# Mutating a minibinder against Enhancer of rudimentary

The target is Enhancer of rudimentary from *Emiliania huxleyi*.

Target sequence: MASTRKPGQVARGQPRKLAAPKPQQVSQGAGAGGHTIMLLQETKNLATRTWSEHPTLRQALDYFVSSYERQLKALNPQARELSYTVEDLHVYIDSMADLSALIFAPATKHYMPRNKTYLKQQLLLQLQSAAR

Starting binder sequence: DALERIARRIIVDVLFELADEDGKPFTPPELFRRLERRARRFYEEEGGPPPDEDEIIPLIRELFPPPGFRSYFSD

Co-folded model of the target and the binder:
């Protein structure tokens, strides 16, 4: 496979799936989290550990996606449009040495640690709602 | 400047430690207590001057969390 490849070439990304998540959970799940601390470690080098803070989970996920898109644009500066799938984003997440979040739940007044699996699911839900 | 780098290191280390504790929830006061404990241990382990403790803890409070969320860290 030698052709020049844009991010997202592997799949259509957000095809209309017959088995959508339960109807009511999509919008509430994506925007329900409070103050969110994102924790990133790009490589195995511990010096790459960093954090960012956001007023809501939705904003934290928006920031993460924007950061990913900036990286794609830097890798493909000649591209007129960015093209990627949720699967491409998930592969990127899996390539990171660590990704997690500490999400404040106002009802319990606790931060809830959440791992890559949780964040991938929330990103899928948020991107699906934005694609409409 | 050097003090800010140390404070940011303490913050990131505590946050990653909390994230790695098997999904255990925690409160804002517990987060801040962890930061204070790590600051004290940092000076002991790194061999830095103990007097900076009176400066590092207020700096940690200033750098983290943003002022808009102070009500969550109990005061």

All structures and binding changes here are computed predictions, and none has been confirmed by measurement.

## Round 1: L15T and L18I

The binder with L15T and L18I is predicted to bind about as well as the starting design. True or false?

Result: False; predicted binding is worse. L15, on the binder's first helix, nestles among target I37, L39, W51 and L102, whereas the smaller, more polar threonine reaches only L39. Position 18 is marginal with either side chain. Poorer filling of this hydrophobic patch is the likely cause, though the mutations are not tested separately.

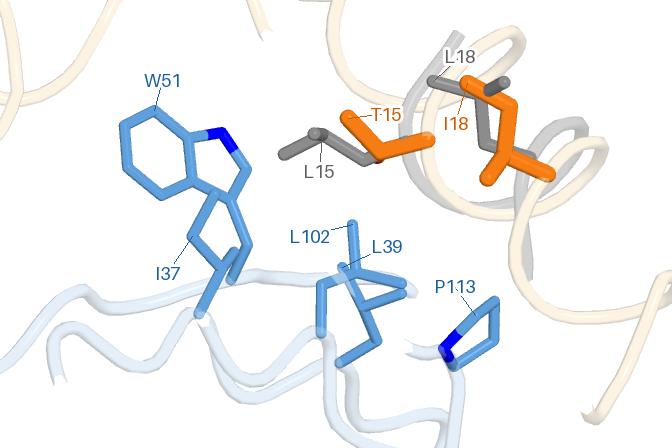
L15T and L18I near target I37, L39, W51, L102 and P113, with old side chains gray, new ones orange and target residues blue. In every panel, a dashed line is a polar contact in that particular model; the discussion ignores those that don't recur across predictions.

## Round 2: D22Q

If D22Q were the only difference from the working design, still the starting sequence, would predicted binding remain the same?

Result: Yes, roughly. Neither aspartate nor glutamine at this loop position makes steady contact with the target, so the charge seems dispensable.

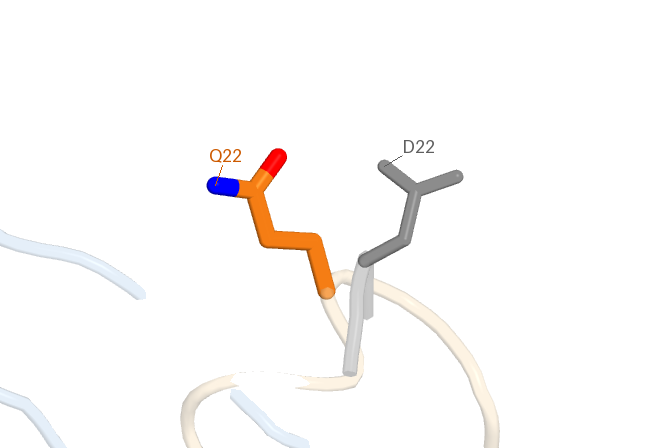
D22Q, with no target residue close enough to draw.

## Round 3: P29L

Does P29L help or harm predicted binding?

Result: Neither, really. Position 29, in the second helix, has no lasting target contact as proline or leucine. Binder F16 lets go of target Q41, and binder F69 of target H35, at no evident cost.

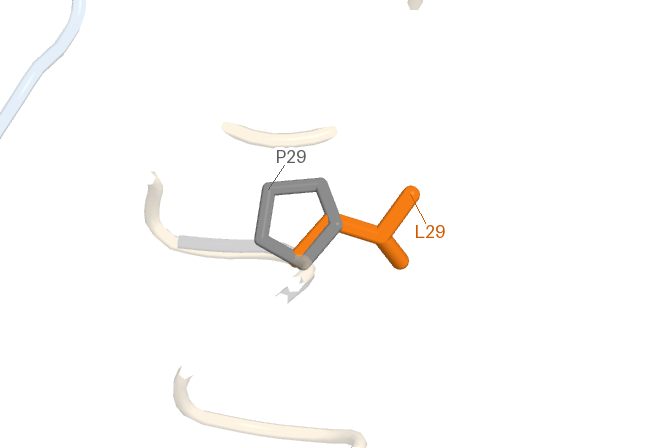
P29L, with no target residue within drawing range.

## Round 4: F26L

Is F26L expected to damage the interface?

Result: No, binding likely holds. Binder loop residue F26 rests against target L102 and Y111 and forms a backbone-to-backbone hydrogen bond with Y111. Leucine gives up the packing but keeps the bond, which needs no aromatic ring. Binder L15 also loses target L102, but binder L18 and L31 pick up L102 and Y111 respectively, perhaps compensating.

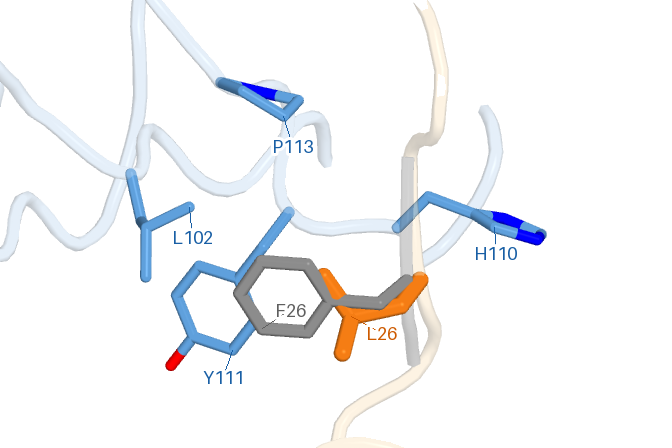
F26L beside target L102, H110, Y111 and P113.

## Round 5: P66E

The P66E variant and the working design are predicted to bind about equally. True or false?

Result: True. Binder P66 sits in a loop against target E53. Glutamate keeps that contact and also reaches target P55, but placing one acid beside another may offset any benefit.

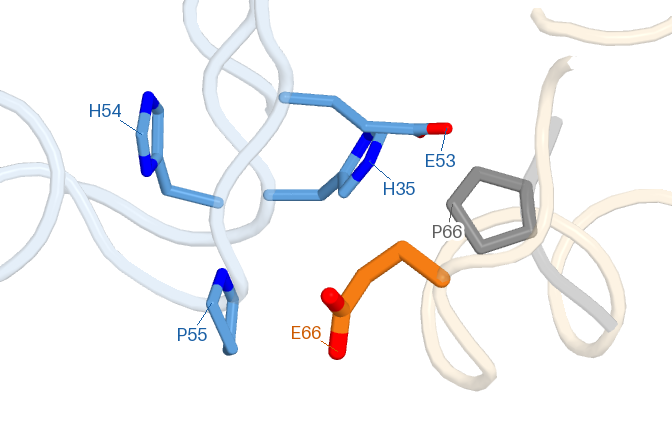
P66E near target H35, E53, H54 and P55.

## Round 6: R8I

With R8I as the only change, would predicted binding stay the same?

Result: Yes, approximately. The long arginine on the binder's first helix lies against target W51, and isoleucine loses that contact. It appears expendable, perhaps because binder I11, V12 and L15 still cover the tryptophan.

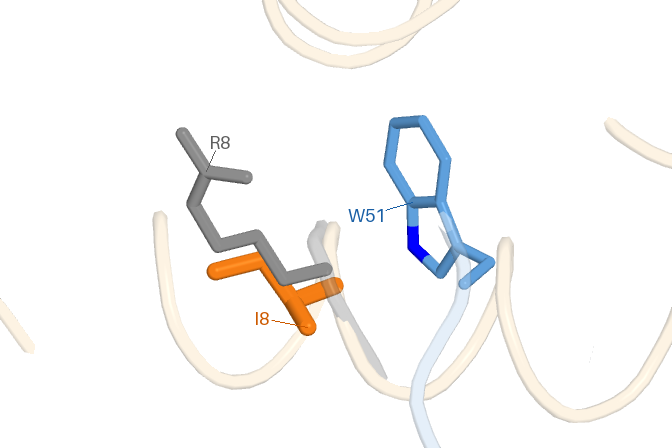
R8I beside target W51.

## Round 7: V12Y and G23V

Do V12Y and G23V together help or harm predicted binding?

Result: They harm it greatly. Binder V12 fits against target R49, T50 and W51, while tyrosine retains only W51. Binder F16 also slips off target Q41 and D98. Loop position 23 only grazes target P113 either way. The rigid ring may shift the first helix, but replacing a flexible glycine could also strain the loop.

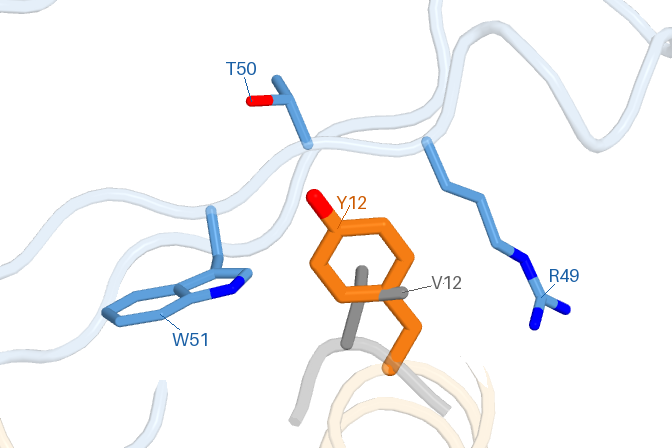
V12Y near target R49, T50 and W51.

## Round 8: P66S

Would P66S damage the predicted interface?

Result: No, it likely benefits binding. Proline only leans on target E53, whereas serine hydrogen-bonds to it through both backbone and side chain. Proline lacks a backbone NH and glutamate lacks a hydroxyl, so serine's pairing of donors plausibly suits this acid better than either. Binder F69 also gains target H54, and binder Y72 gains target H35. P66S enters the working design.

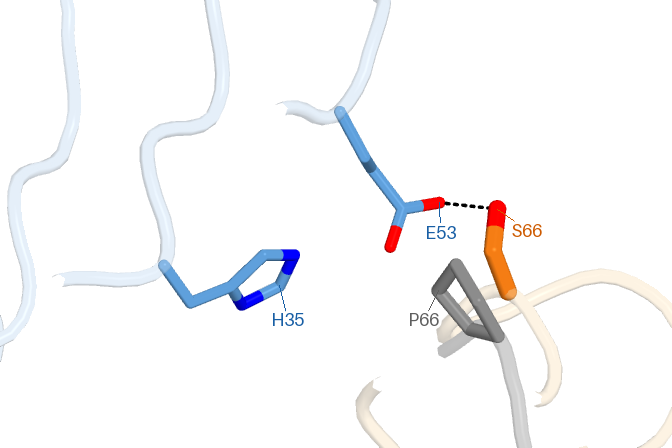
P66S beside target H35 and E53.

## Round 9: L59V and D75Q

Adding L59V and D75Q leaves predicted binding about equal to that of the new working design. True or false?

Result: True. Position 59, in the third helix, makes no steady target contact before or after. The binder's terminal D75 forms a salt bridge with target K109, which neutral glutamine merely brushes. A charge pair on a mobile chain end may be worth little.

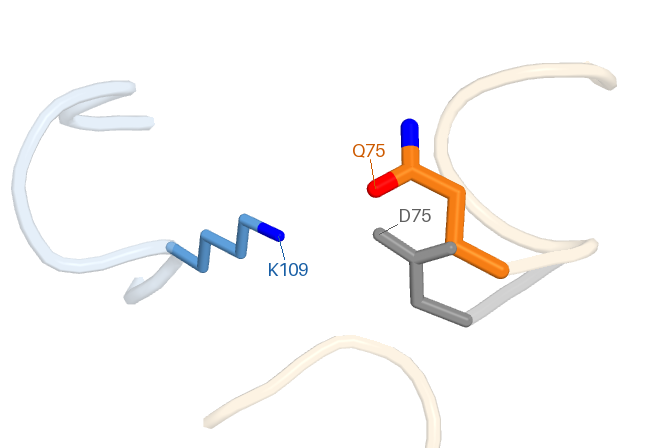
D75Q near target K109.

## Round 10: F64M

If F64M were the only difference, would predicted binding remain the same?

Result: No, it would decrease. From a binder loop, F64 presses on target I37, W51 and E53, while methionine finds no stable contact. Binder S66 loses its backbone hydrogen bond to target E53, and binder F69 leaves target H54 and P55. The flat ring probably anchors this loop better than a flexible chain can.

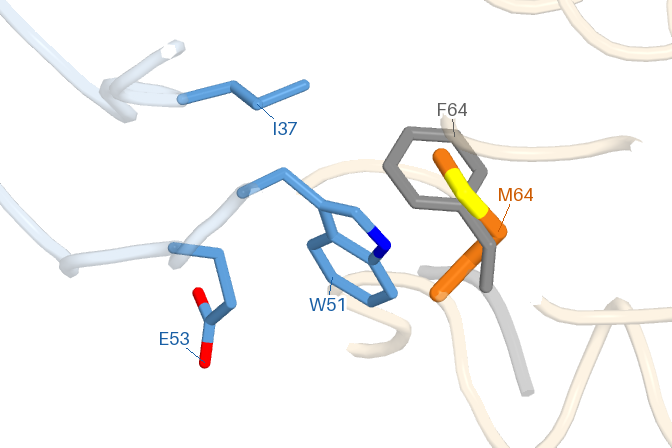
F64M near target I37, W51 and E53.

## Round 11: L15N and F64L

Does combining L15N with F64L help or harm predicted binding?

Result: It does severe harm. The variant cannot be placed reliably on the target, so its contacts are unknown. Binder L15 and F64 both normally cover target I37 and W51. A polar amide at one position and a smaller side chain at the other plausibly strip that hydrophobic cover, though their shares cannot be separated.

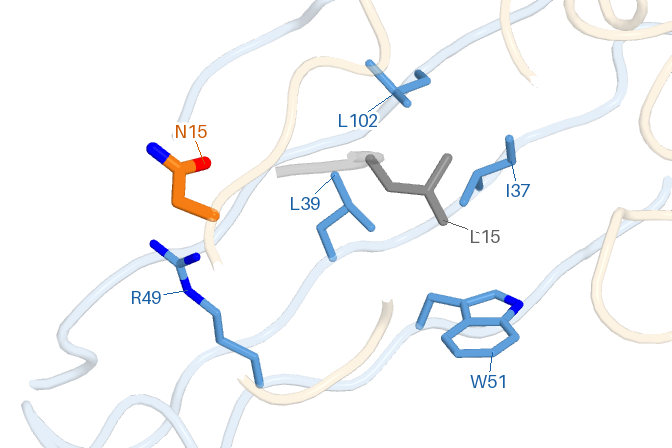
L15N, with the variant laid onto the earlier design's pose, near target I37, L39, R49, W51 and L102.

## Round 12: K24Y and G68E

Are K24Y and G68E together expected to damage the interface?

Result: No, binding likely improves. Both lie in binder loops. Position 24 just skims target P113 as lysine or tyrosine, and position 68 has no steady target contact either way. The contacts do not explain the gain, and neither mutation can be credited alone. Both join P66S in the working design.

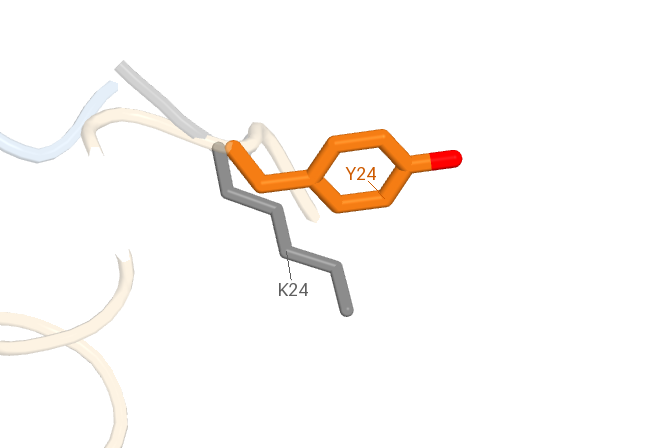
K24Y, with no target residue near enough to show.

## Round 13: D22Q and F64M

The variant with D22Q and F64M is predicted to match the updated working design. True or false?

Result: False; predicted binding is weaker. Q22 only brushes target P113, R114 and N115. M64 keeps target E53 but loses I37 and W51. Also gone are binder D13's salt bridge with target R49 and binder Y72's hydrogen bond to the backbone of target H35. The earlier single mutations point to F64M as the cause.

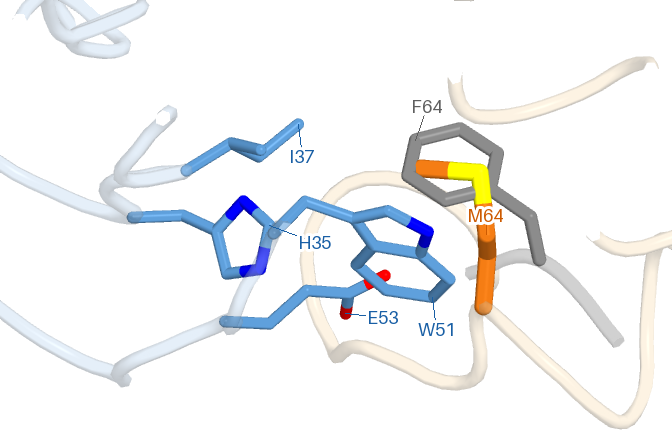
F64M among target H35, I37, W51 and E53.

## Round 14: V12M and F64M

Would predicted binding stay the same with V12M and F64M?

Result: No, it would fall sharply. M12 still meets target R49, T50 and W51, but M64 only grazes target I37. Binder F16 loses target Q41 and D98, and the D13 salt bridge breaks, although binder D22 gains a hydrogen bond to target N115. The drop exceeds that for F64M alone, so disturbing both sides of target W51 may compound the cost.

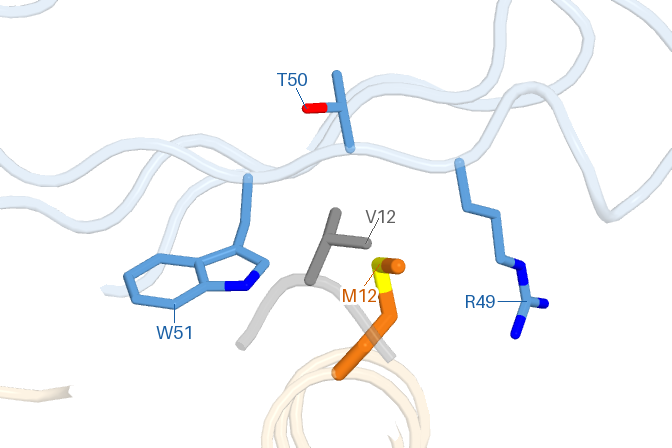
V12M beside target R49, T50 and W51.

## Round 15: I11Y

Does I11Y help or harm predicted binding?

Result: It harms it substantially. Tyrosine touches target W51 just as isoleucine does, but farther along the first helix, binder D13 loses target R49 and binder F16 loses target Q41 and D98. The larger ring probably nudges the helix out of position.

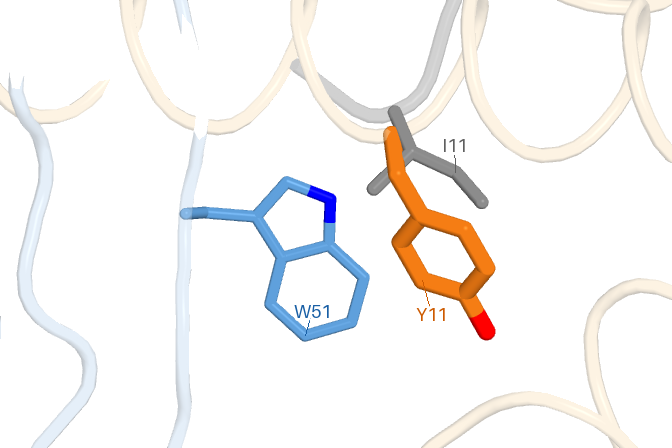
I11Y next to target W51.

## Round 16: P25A

Would P25A damage the predicted interface?

Result: No, binding likely holds. Alanine in this binder loop sits against target H110 and M112, as proline does. A small nonpolar side chain seems sufficient.

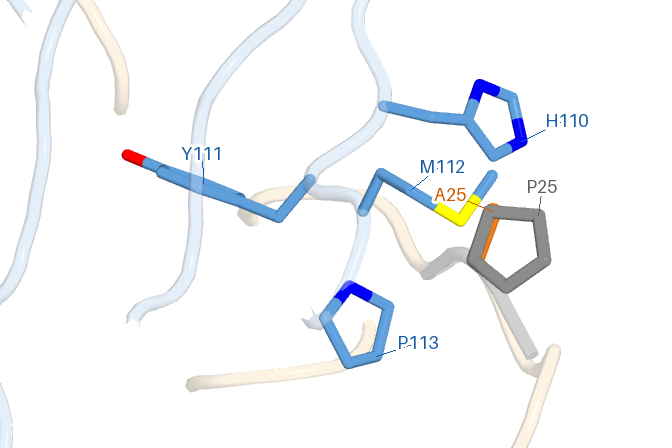
P25A near target H110, Y111, M112 and P113.

## Round 17: V12M and D22Q

With V12M and D22Q, the binder is predicted to bind about as well as the working design. True or false?

Result: True. M12 preserves valine's contacts with target R49, T50 and W51, and Q22 lightly touches target N115. Binder D13's salt bridge and binder F16's contact with target Q41 disappear, so neither looks essential. With F64 in place, position 12 seems able to accommodate a flexible methionine.

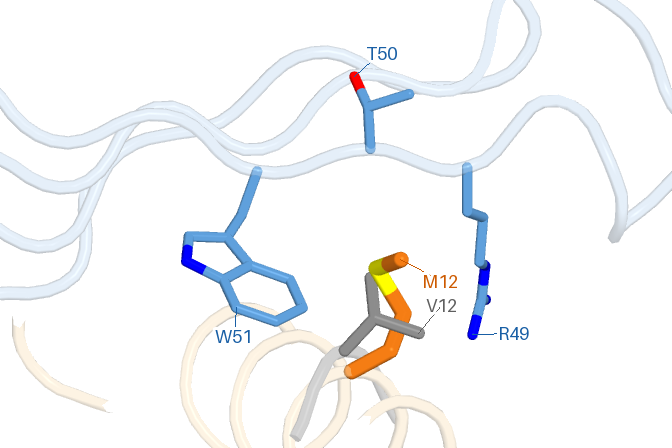
V12M against target R49, T50 and W51.

## Round 18: D22Q

If D22Q alone were added to the current working design, would predicted binding remain the same?

Result: Yes, much as in round 2. Glutamine now settles against target N115, where aspartate has no steady partner, but this peripheral contact brings no clear gain.

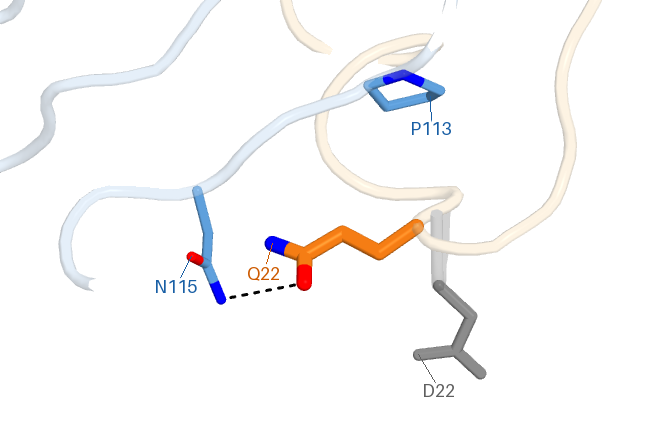
D22Q near target P113 and N115.

## Round 19: F64M

Does F64M alone help or harm the current working design's predicted binding?

Result: It harms it. Methionine retains target E53 but misses I37 and W51. Binder F69 loses target E53 and H54, and the D13 salt bridge goes too. This again suggests that the ring at 64 supports the rest of its loop.

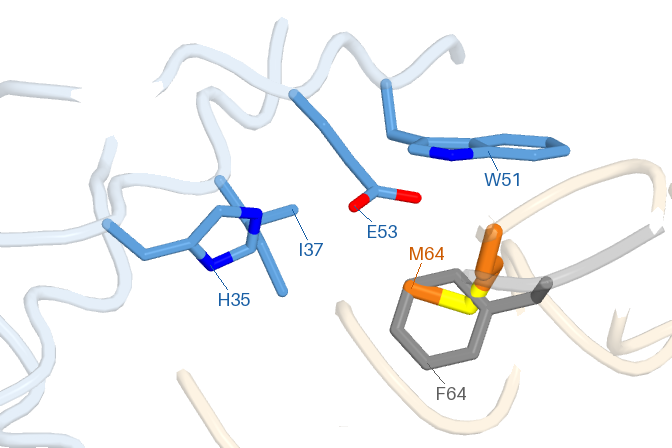
F64M beside target H35, I37, W51 and E53.

## The final design

The best design carries K24Y, P66S and G68E. It has a confidently modelled interface and is predicted to bind better than the starting design.

Final binder sequence: DALERIARRIIVDVLFELADEDGYPFTPPELFRRLERRARRFYEEEGGPPPDEDEIIPLIRELFPSPEFRSYFSD

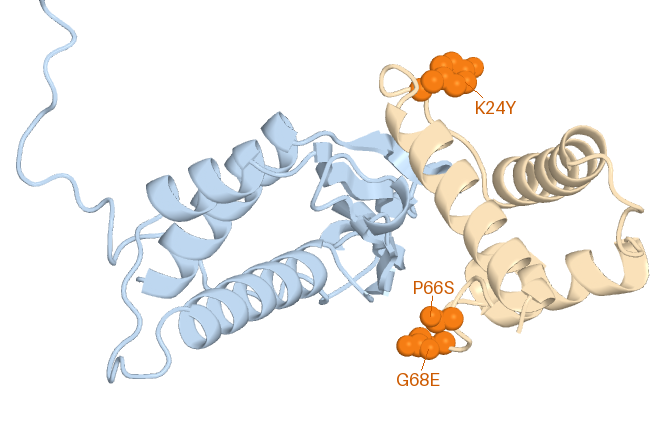
The final complex, with the target pale blue, the binder pale orange and side chains that differ from the start as orange spheres.

## What does this target want from a binder?

The predictions favor close hydrophobic cover of target I37, L39, W51 and L102. On the binder's first helix, that means isoleucine at 11, valine or possibly methionine at 12, and leucine at 15. Binder F16, never mutated, extends the interface to target R49 and D98. In the loop covering the other side of target W51, the models favor phenylalanine at 64 and serine at 66, which hydrogen-bonds to target E53.

Binder positions 25 to 28 line target F104 and H110 to M112. Here alanine serves at 25 and leucine at 26, with the backbone hydrogen bond to target Y111 preserved. Y24 and E68 are favored as a pair, for reasons the contacts leave open. Binder positions 8, 22, 29, 59 and 75 tolerate the substitutions tried.

The predictions argue most directly against tyrosine at 11 and methionine at 64. They also discourage tyrosine at 12 and polar residues at 15, although those are tested only alongside other mutations.